The target is a VapC ribonuclease from a Candidatus Woesearchaeota archaeon, possibly a single domain of the protein. Its site combines helix and strand surfaces with neighbouring loops, offering nonpolar side chains, several histidines and exposed backbone.

Target sequence: MILTLDTSILIDLEQAIPETIEKLKRLSELHHSPAHITFISYFEFYFGITGRSPKNYQKAYEFLQKFPVLQPTKRTAEILAKIKKEHEQKGQTLPLADLLIVSQVQEHNLLLVTKDKDFQIFDYIPKVIL

The starting binder is an antibody Fv: VH: QVQLKESGPGLVAPSQSLSITCTVSGLSLDDYYMNWVRQPPGKGLEWLGMILNDGYISYNSTLKSRLSISKDNSKSQIFLKMNSLQTIDDARYYCVRSNQVLPGLDYWGQGTLVTVSA VL: QAVVTQESALTTSPGETVTLTCRSSTGADPLFFFANWVQEKPDHLFTGLIGATSYRLPGVPARFSGSLIGDKAALTITGAQTEDEAIYFCALLYNNQWVFGGGTKLTVL

The predicted pose of the binder on its target:
Amino acid sequence: MILTLDTSILIDLEQAIPETIEKLKRLSELHHSPAHITFISYFEFYFGITGRSPKNYQKAYEFLQKFPVLQPTKRTAEILAKIKKEHEQKGQTLPLADLLIVSQVQEHNLLLVTKDKDFQIFDYIPKVIL
Amino acid sequence: QVQLKESGPGLVAPSQSLSITCTVSGLSLDDYYMNWVRQPPGKGLEWLGMILNDGYISYNSTLKSRLSISKDNSKSQIFLKMNSLQTIDDARYYCVRSNQVLPGLDYWGQGTLVTVSA
Amino acid sequence: QAVVTQESALTTSPGETVTLTCRSSTGADPLFFFANWVQEKPDHLFTGLIGATSYRLPGVPARFSGSLIGDKAALTITGAQTEDEAIYFCALLYNNQWVFGGGTKLTVL
Repeated sequence: MILTLDTSILIDLEQAIPETIEKLKRLSELHHSPAHITFISYFEFYFGITGRSPKNYQKAYEFLQKFPVLQPTKRTAEILAKIKKEHEQKGQTLPLADLLIVSQVQEHNLLLVTKDKDFQIFDYIPKVIL
Repeated sequence: QVQLKESGPGLVAPSQSLSITCTVSGLSLDDYYMNWVRQPPGKGLEWLGMILNDGYISYNSTLKSRLSISKDNSKSQIFLKMNSLQTIDDARYYCVRSNQVLPGLDYWGQGTLVTVSA
Repeated sequence: QAVVTQESALTTSPGETVTLTCRSSTGADPLFFFANWVQEKPDHLFTGLIGATSYRLPGVPARFSGSLIGDKAALTITGAQTEDEAIYFCALLYNNQWVFGGGTKLTVL
């Protein structure tokens, strides 16, 4: 399966957190797959670095550029609308950012890798919560 | 069936501009990235640039000052323009398909030979 | 500029298993590079084999497989055939830029 990472994983990779790196290497070897990032995950990481010193910004920016970014499409939006409606019918109001991540995961049959346990609610997508 | 066909001038005078058209069938340019790649005679491959499905363009950084890539979705065509040609630009020029999810240079045109006459 | 390194030449025999490798000069972690494998045959016939490091493209024989081995991308031909004699290019995707390796000439004797 092709991996996609969220912002929680990107932060750990930038900080070189050994446990996260080891787990991701095992996943990459198991799936023989590098990682994409979703459009919103790119935004969240980029927003978090804009306040850094120029040197630290440049280093973090170069790190971020290593990942291919999955761009939203009309199909992404149609899936998002469907998912949002289905969860609302269950009485669940979920962050739009999380729903957009899930929409791209479903659209492209990806494996989501995250540290955010809130993704447990999306039992219809493949995921690994670290 | 996906098909990519390059059409170019064949022969170009030194210091002139190159224009190549890639005509695409069997796919929508809204769904794919399109790449330009060249192979000089007897040498390896050099990526020139790509145009993403949304129109964003990435160029080979060493050549970007001489390159222009564009597309026309209504005609299913991708265009390469290169300025200030020299004999080192002799090559077969290919258009090549890829996409954002399963990045693969999976469909290649036949290529068009470009010779810069000295 | 990243440099992509491949073996310049390999020799194998029909029925043997051979592995070609592809590495970035920057020592990039396998998480960061998407590898593509392309076959060149005479006369300038290019065929995509593997995309997204391990995805066999449609119509590609099952003897071709892509994988990660340590810090390298690998193309494995399980049971090489004489028709597999070709030049094999690896391409790595970084920062929305493809960088090709120099190609591996595979000889099947």

Numbering runs sequentially along each chain, not by an antibody scheme. Binder residues are marked heavy or light, and unmarked residues are the target's. Every structure and outcome here is a model's prediction, not a laboratory measurement.

At the start, CDR-H3 meets I2, H36, L70, Q71 and H108, and heavy D54 hydrogen-bonds to Q71. CDR-L1 lies across L24, S28, P34 to H36 and K66 to P68, while light S54, S67 and L68 gather around H32. Each round is compared with the template, the best design so far.

In round 1, the light F32->P variant is predicted to lose much of its affinity. The phenylalanine, in CDR-L1, rests against K66 and F67, whereas the variant finds no reliable pose. Proline removes the aromatic surface and restricts the backbone, and either could be responsible.

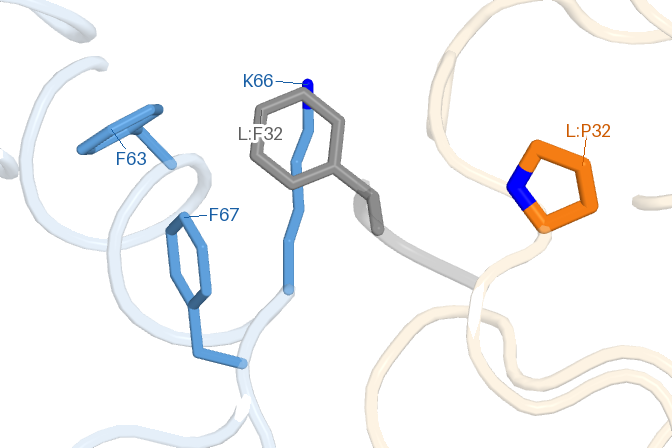
Light F32->P laid onto the template's pose near F63, K66 and F67, with the old side chain gray, the new one orange and target residues blue. In every panel, a dashed line is a polar contact in that particular model; only those that persist from model to model count as bonds in the text.

Round 2 considers light D29->N, which is expected to leave binding about the same. This CDR-L1 aspartate only grazes K25, and asparagine has no stable contact. Any attraction between the acid and the lysine apparently contributes little.

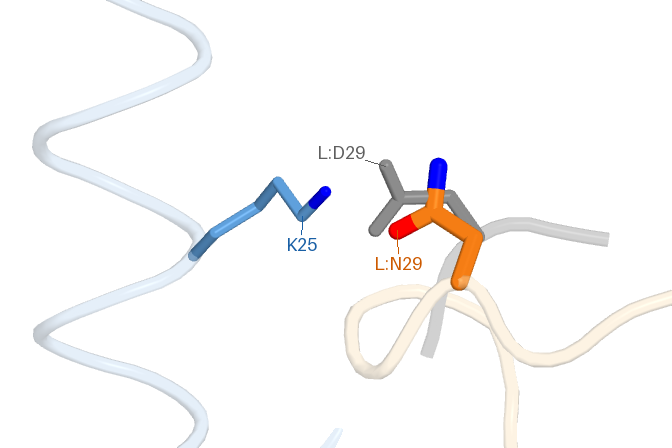
Light D29->N beside K25.

Round 3, heavy V101->Y, is probably a neutral change by the prediction. Both residues, in CDR-H3, make a backbone hydrogen bond to H36 and lean on H108. Tyrosine also reaches L70, so there seems to be room for a ring but little reward for it.

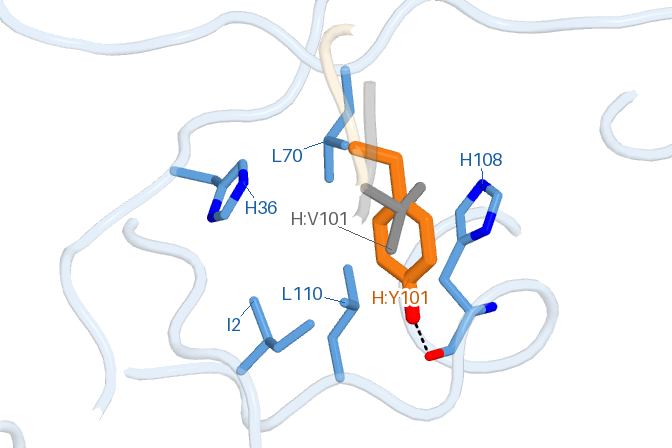
Heavy V101->Y among I2, H36, L70, H108 and L110.

If light L31->F is tested, as in round 4, it is expected to come out level with the template. The leucine lies against L24 and S28, and phenylalanine trades S28 for L13. Both keep the backbone pairing with A35, suggesting that either hydrophobic side chain serves here.

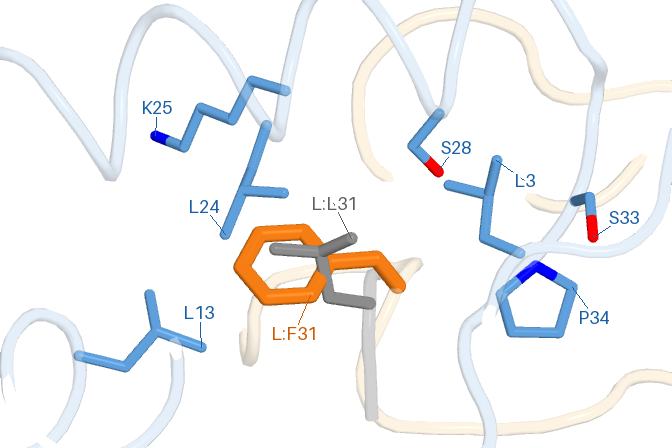
Light L31->F with L3, L13, L24, K25, S28, S33 and P34.

In round 5, heavy N53->L/light F33->Y likely favors complex formation, by the model's estimate, and the pair enters the template. In CDR-H2, heavy N53 only brushes Q71 and T73, while leucine settles against Q71 and hydrogen-bonds to it through its own backbone. Light 33 skims P34 with either ring. Elsewhere, light Y55 gains contact with I2 and a hydrogen bond to the M1 backbone. The heavy replacement shows the clearer local change, but neither is tested alone.

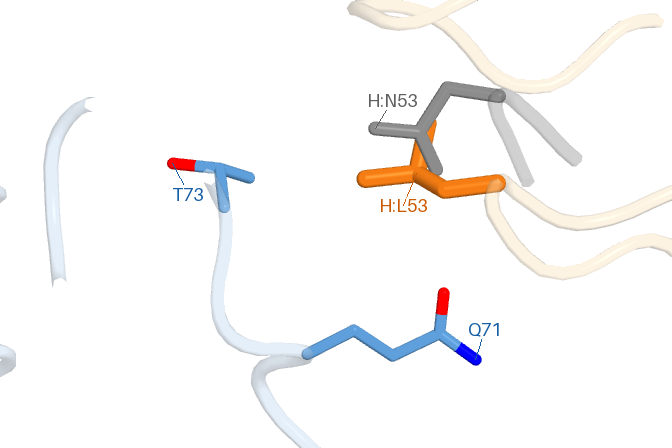
Heavy N53->L beside Q71 and T73.

Round 6 makes heavy V101->D, which sharply lowers predicted affinity. Aspartate still touches H108 but loses the backbone hydrogen bond to H36. Heavy Q100 lets go of H36 and L70, and heavy D54 loses its bond to Q71. New contacts from heavy Q100 to Q71, heavy P103 to P68 and light L31 to K25 do not compensate. Since valine and tyrosine both fit, the likely problem is partly burying a charge.

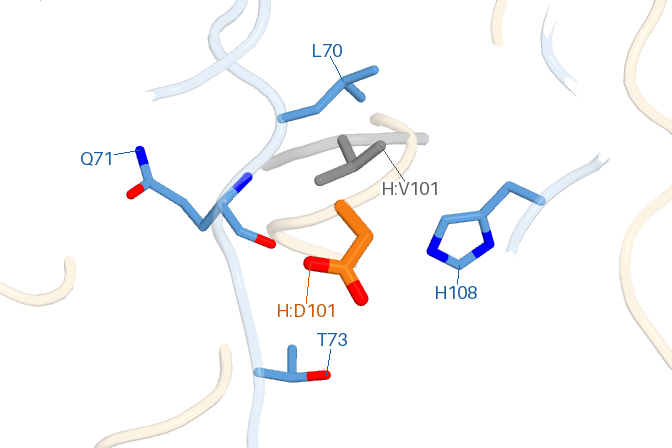
Heavy V101->D near L70, Q71, T73 and H108, with the old binder laid onto the new pose.

In round 7, the heavy L102->H variant is predicted to gain affinity, and it becomes the template. This CDR-H3 leucine sits on I2, which histidine hardly reaches. Light A52 now meets I2, and light T53 meets H32. Light Y55 loses its M1 and I2 contacts, and heavy Q100 its backbone bond to H36. The benefit may come from CDR-L2 resettling, though the contacts give no clear explanation.

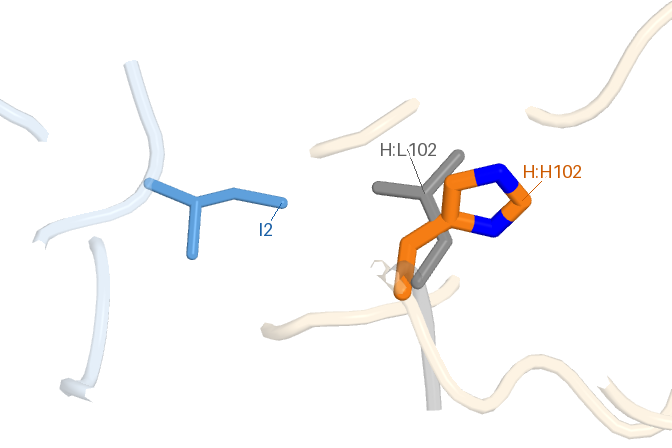
Heavy L102->H beside I2.

Round 8 considers heavy S98->T/light F32->P, which is expected to worsen binding greatly. Heavy S98, in CDR-H3, has no lasting target contact, while light F32 covers K66 and F67. The variant has no dependable pose. Proline alone does similar damage in round 1, so it is the probable cause, and the threonine's effect remains unknown.

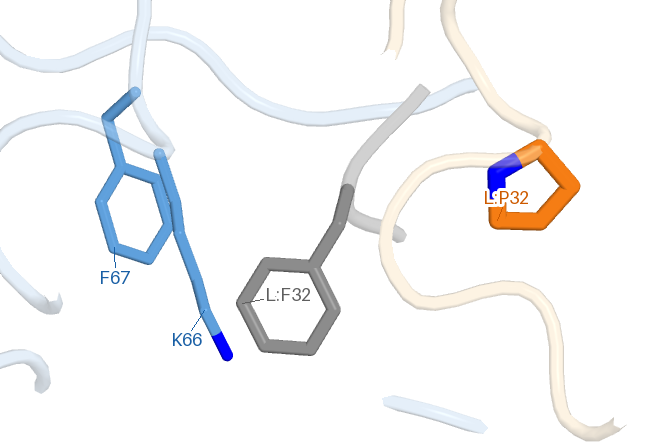
Light F32->P near K66 and F67, with the variant laid onto the template's pose.

Round 9, light L93->Y, gives what is modelled as a worse binder. The CDR-L3 leucine makes no regular contact with the target, and tyrosine reaches P68. That added contact does not explain the loss, though the larger ring might crowd nearby binder loops.

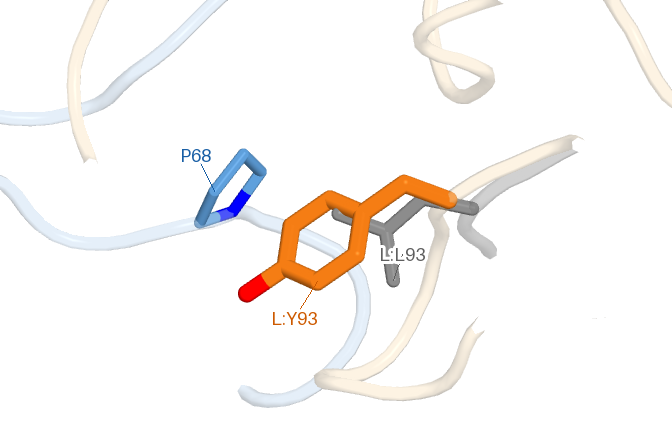
Light L93->Y beside P68.

If light N95->T is tested, as in round 10, its predicted binding should match the template's. Both small polar residues rest against K66 from CDR-L3, so the contact seems not to need the amide.

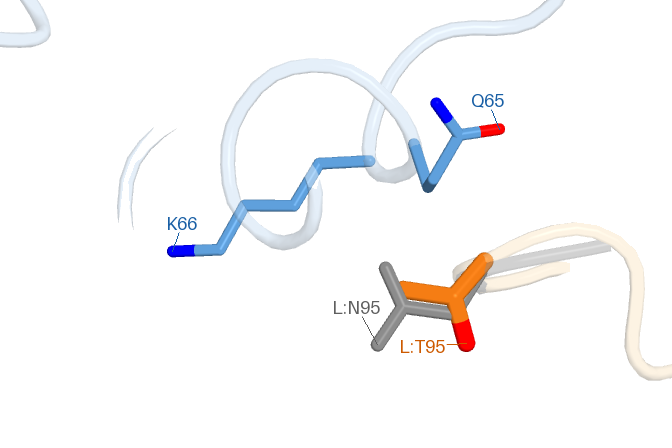
Light N95->T near Q65 and K66.

In round 11, heavy D54->L likely disfavors complex formation, according to the prediction. In this template the CDR-H2 aspartate simply lies against Q71. Leucine keeps that contact and adds a backbone hydrogen bond, heavy L52 and L53 also engage Q71, and light A52 leaves I2. More contact at Q71 is evidently not enough. A third consecutive leucine may be poorly suited to a loop near solvent.

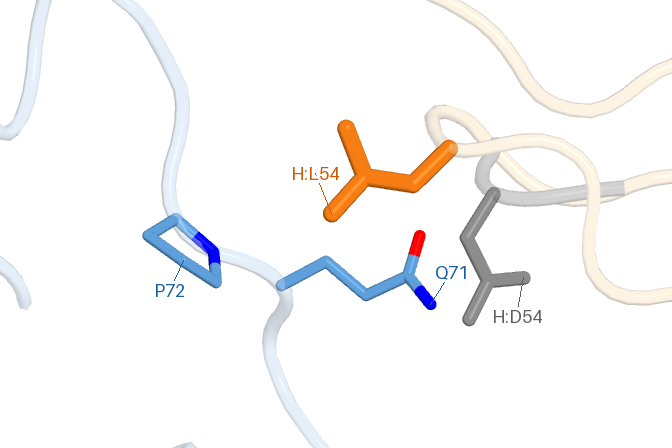
Heavy D54->L beside Q71 and P72.

Round 12 makes heavy P103->L, which raises predicted affinity and is carried into the template. The CDR-H3 proline has no consistent target contact, whereas leucine reaches P68. Covering that nonpolar ring is a plausible source of the gain, and releasing proline's backbone constraint may also help.

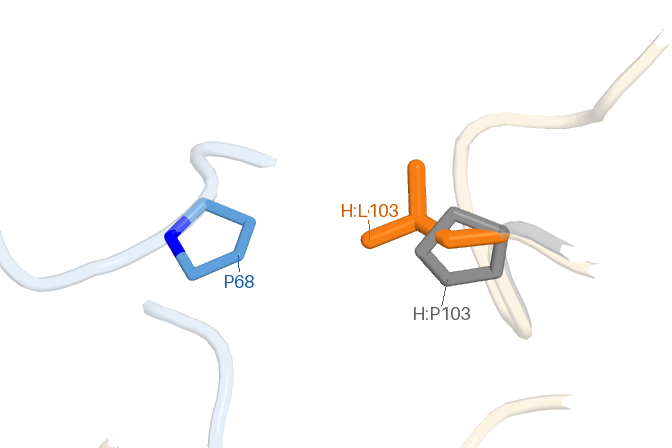
Heavy P103->L beside P68.

In round 13, the light F32->Y/light Y33->K variant is predicted to lose affinity. Tyrosine at light 32 keeps the contacts with K66 and F67, and lysine at light 33 skims P34 as its predecessor does. The unchanged contacts leave the loss unexplained. The added hydroxyl, the new charge or the missing ring at light 33 could each be involved.

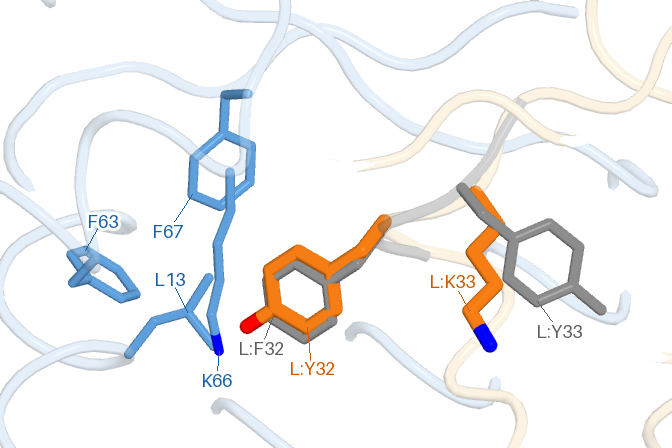
Light F32->Y/light Y33->K with L13, F63, K66 and F67.

Round 14 considers heavy L103->F, which is expected to leave binding roughly unchanged. Phenylalanine covers P68 as leucine does, and heavy Q100 recovers its backbone bond to H36 without evident benefit. Leucine seems to supply enough nonpolar surface already.

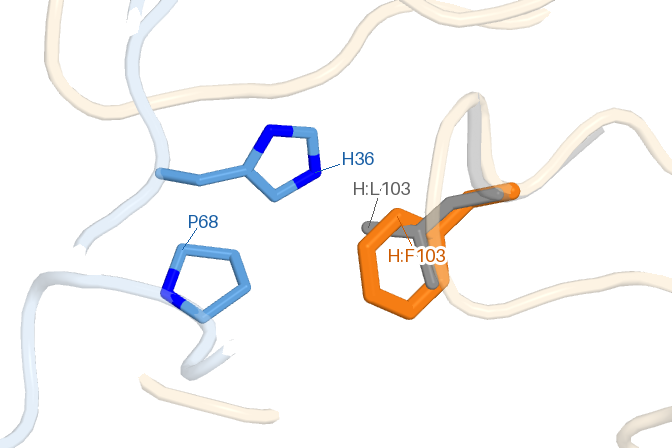
Heavy L103->F near H36 and P68.

Round 15, light P30->E, is modelled as a probably neutral change. The CDR-L1 proline grazes S28 and P34, and glutamate holds no contact. Light L31 gains K25 but loses its backbone pairing with A35, while heavy Q100 regains its bond to H36 and stops packing against Q71. These shifts may offset one another.

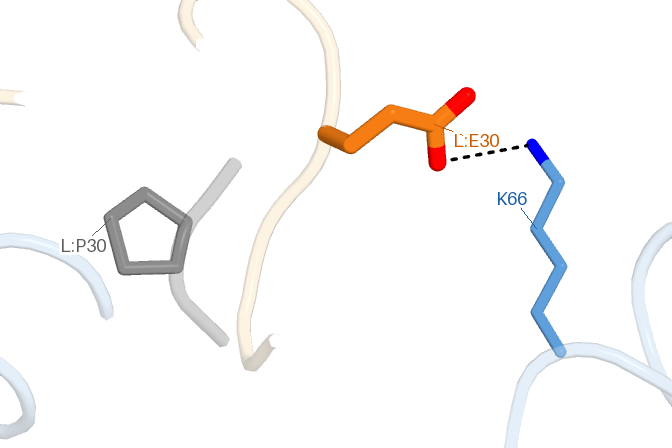
Light P30->E near K66, with the old binder laid onto the new pose.

The best design is the template from round 12, carrying heavy N53->L/heavy L102->H/heavy P103->L/light F33->Y. It is predicted to bind far better than the start, with a confidently modelled interface.

Final sequence: VH: QVQLKESGPGLVAPSQSLSITCTVSGLSLDDYYMNWVRQPPGKGLEWLGMILLDGYISYNSTLKSRLSISKDNSKSQIFLKMNSLQTIDDARYYCVRSNQVHLGLDYWGQGTLVTVSA VL: QAVVTQESALTTSPGETVTLTCRSSTGADPLFYFANWVQEKPDHLFTGLIGATSYRLPGVPARFSGSLIGDKAALTITGAQTEDEAIYFCALLYNNQWVFGGGTKLTVL

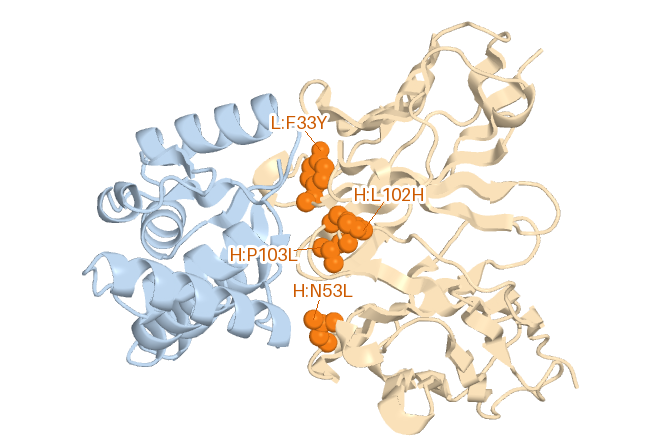
The final complex, with the target pale blue, the binder pale orange and side chains that differ from the start as orange spheres.

For this target, the predictions favor nonpolar cover from CDR-L1 and CDR-H3, supported by backbone hydrogen bonds. Light 31 takes leucine or phenylalanine against L24, and light 32 does best as phenylalanine on K66 and F67. Heavy 101 takes valine or tyrosine by H108, with its backbone bonded to H36. Heavy 103 favors leucine or phenylalanine on P68, and heavy 102 favors histidine over leucine. Heavy L53 and light Y33 are supported only as a pair.

The rest of the interface goes unvaried, so its side-chain preferences are untested. Light F34 spans P34 to H36 and P68, heavy Q100 meets L70 and Q71, and light A52 meets I2 and P34. Light T53, S54, S67 and L68 surround H32.

Light 29, 30 and 95 tolerate the polar replacements tried. The predictions argue most strongly against proline at light 32 and aspartate at heavy 101. They also disfavor light L93->Y, heavy D54->L and the light F32->Y/light Y33->K pair, even though the first two add contacts.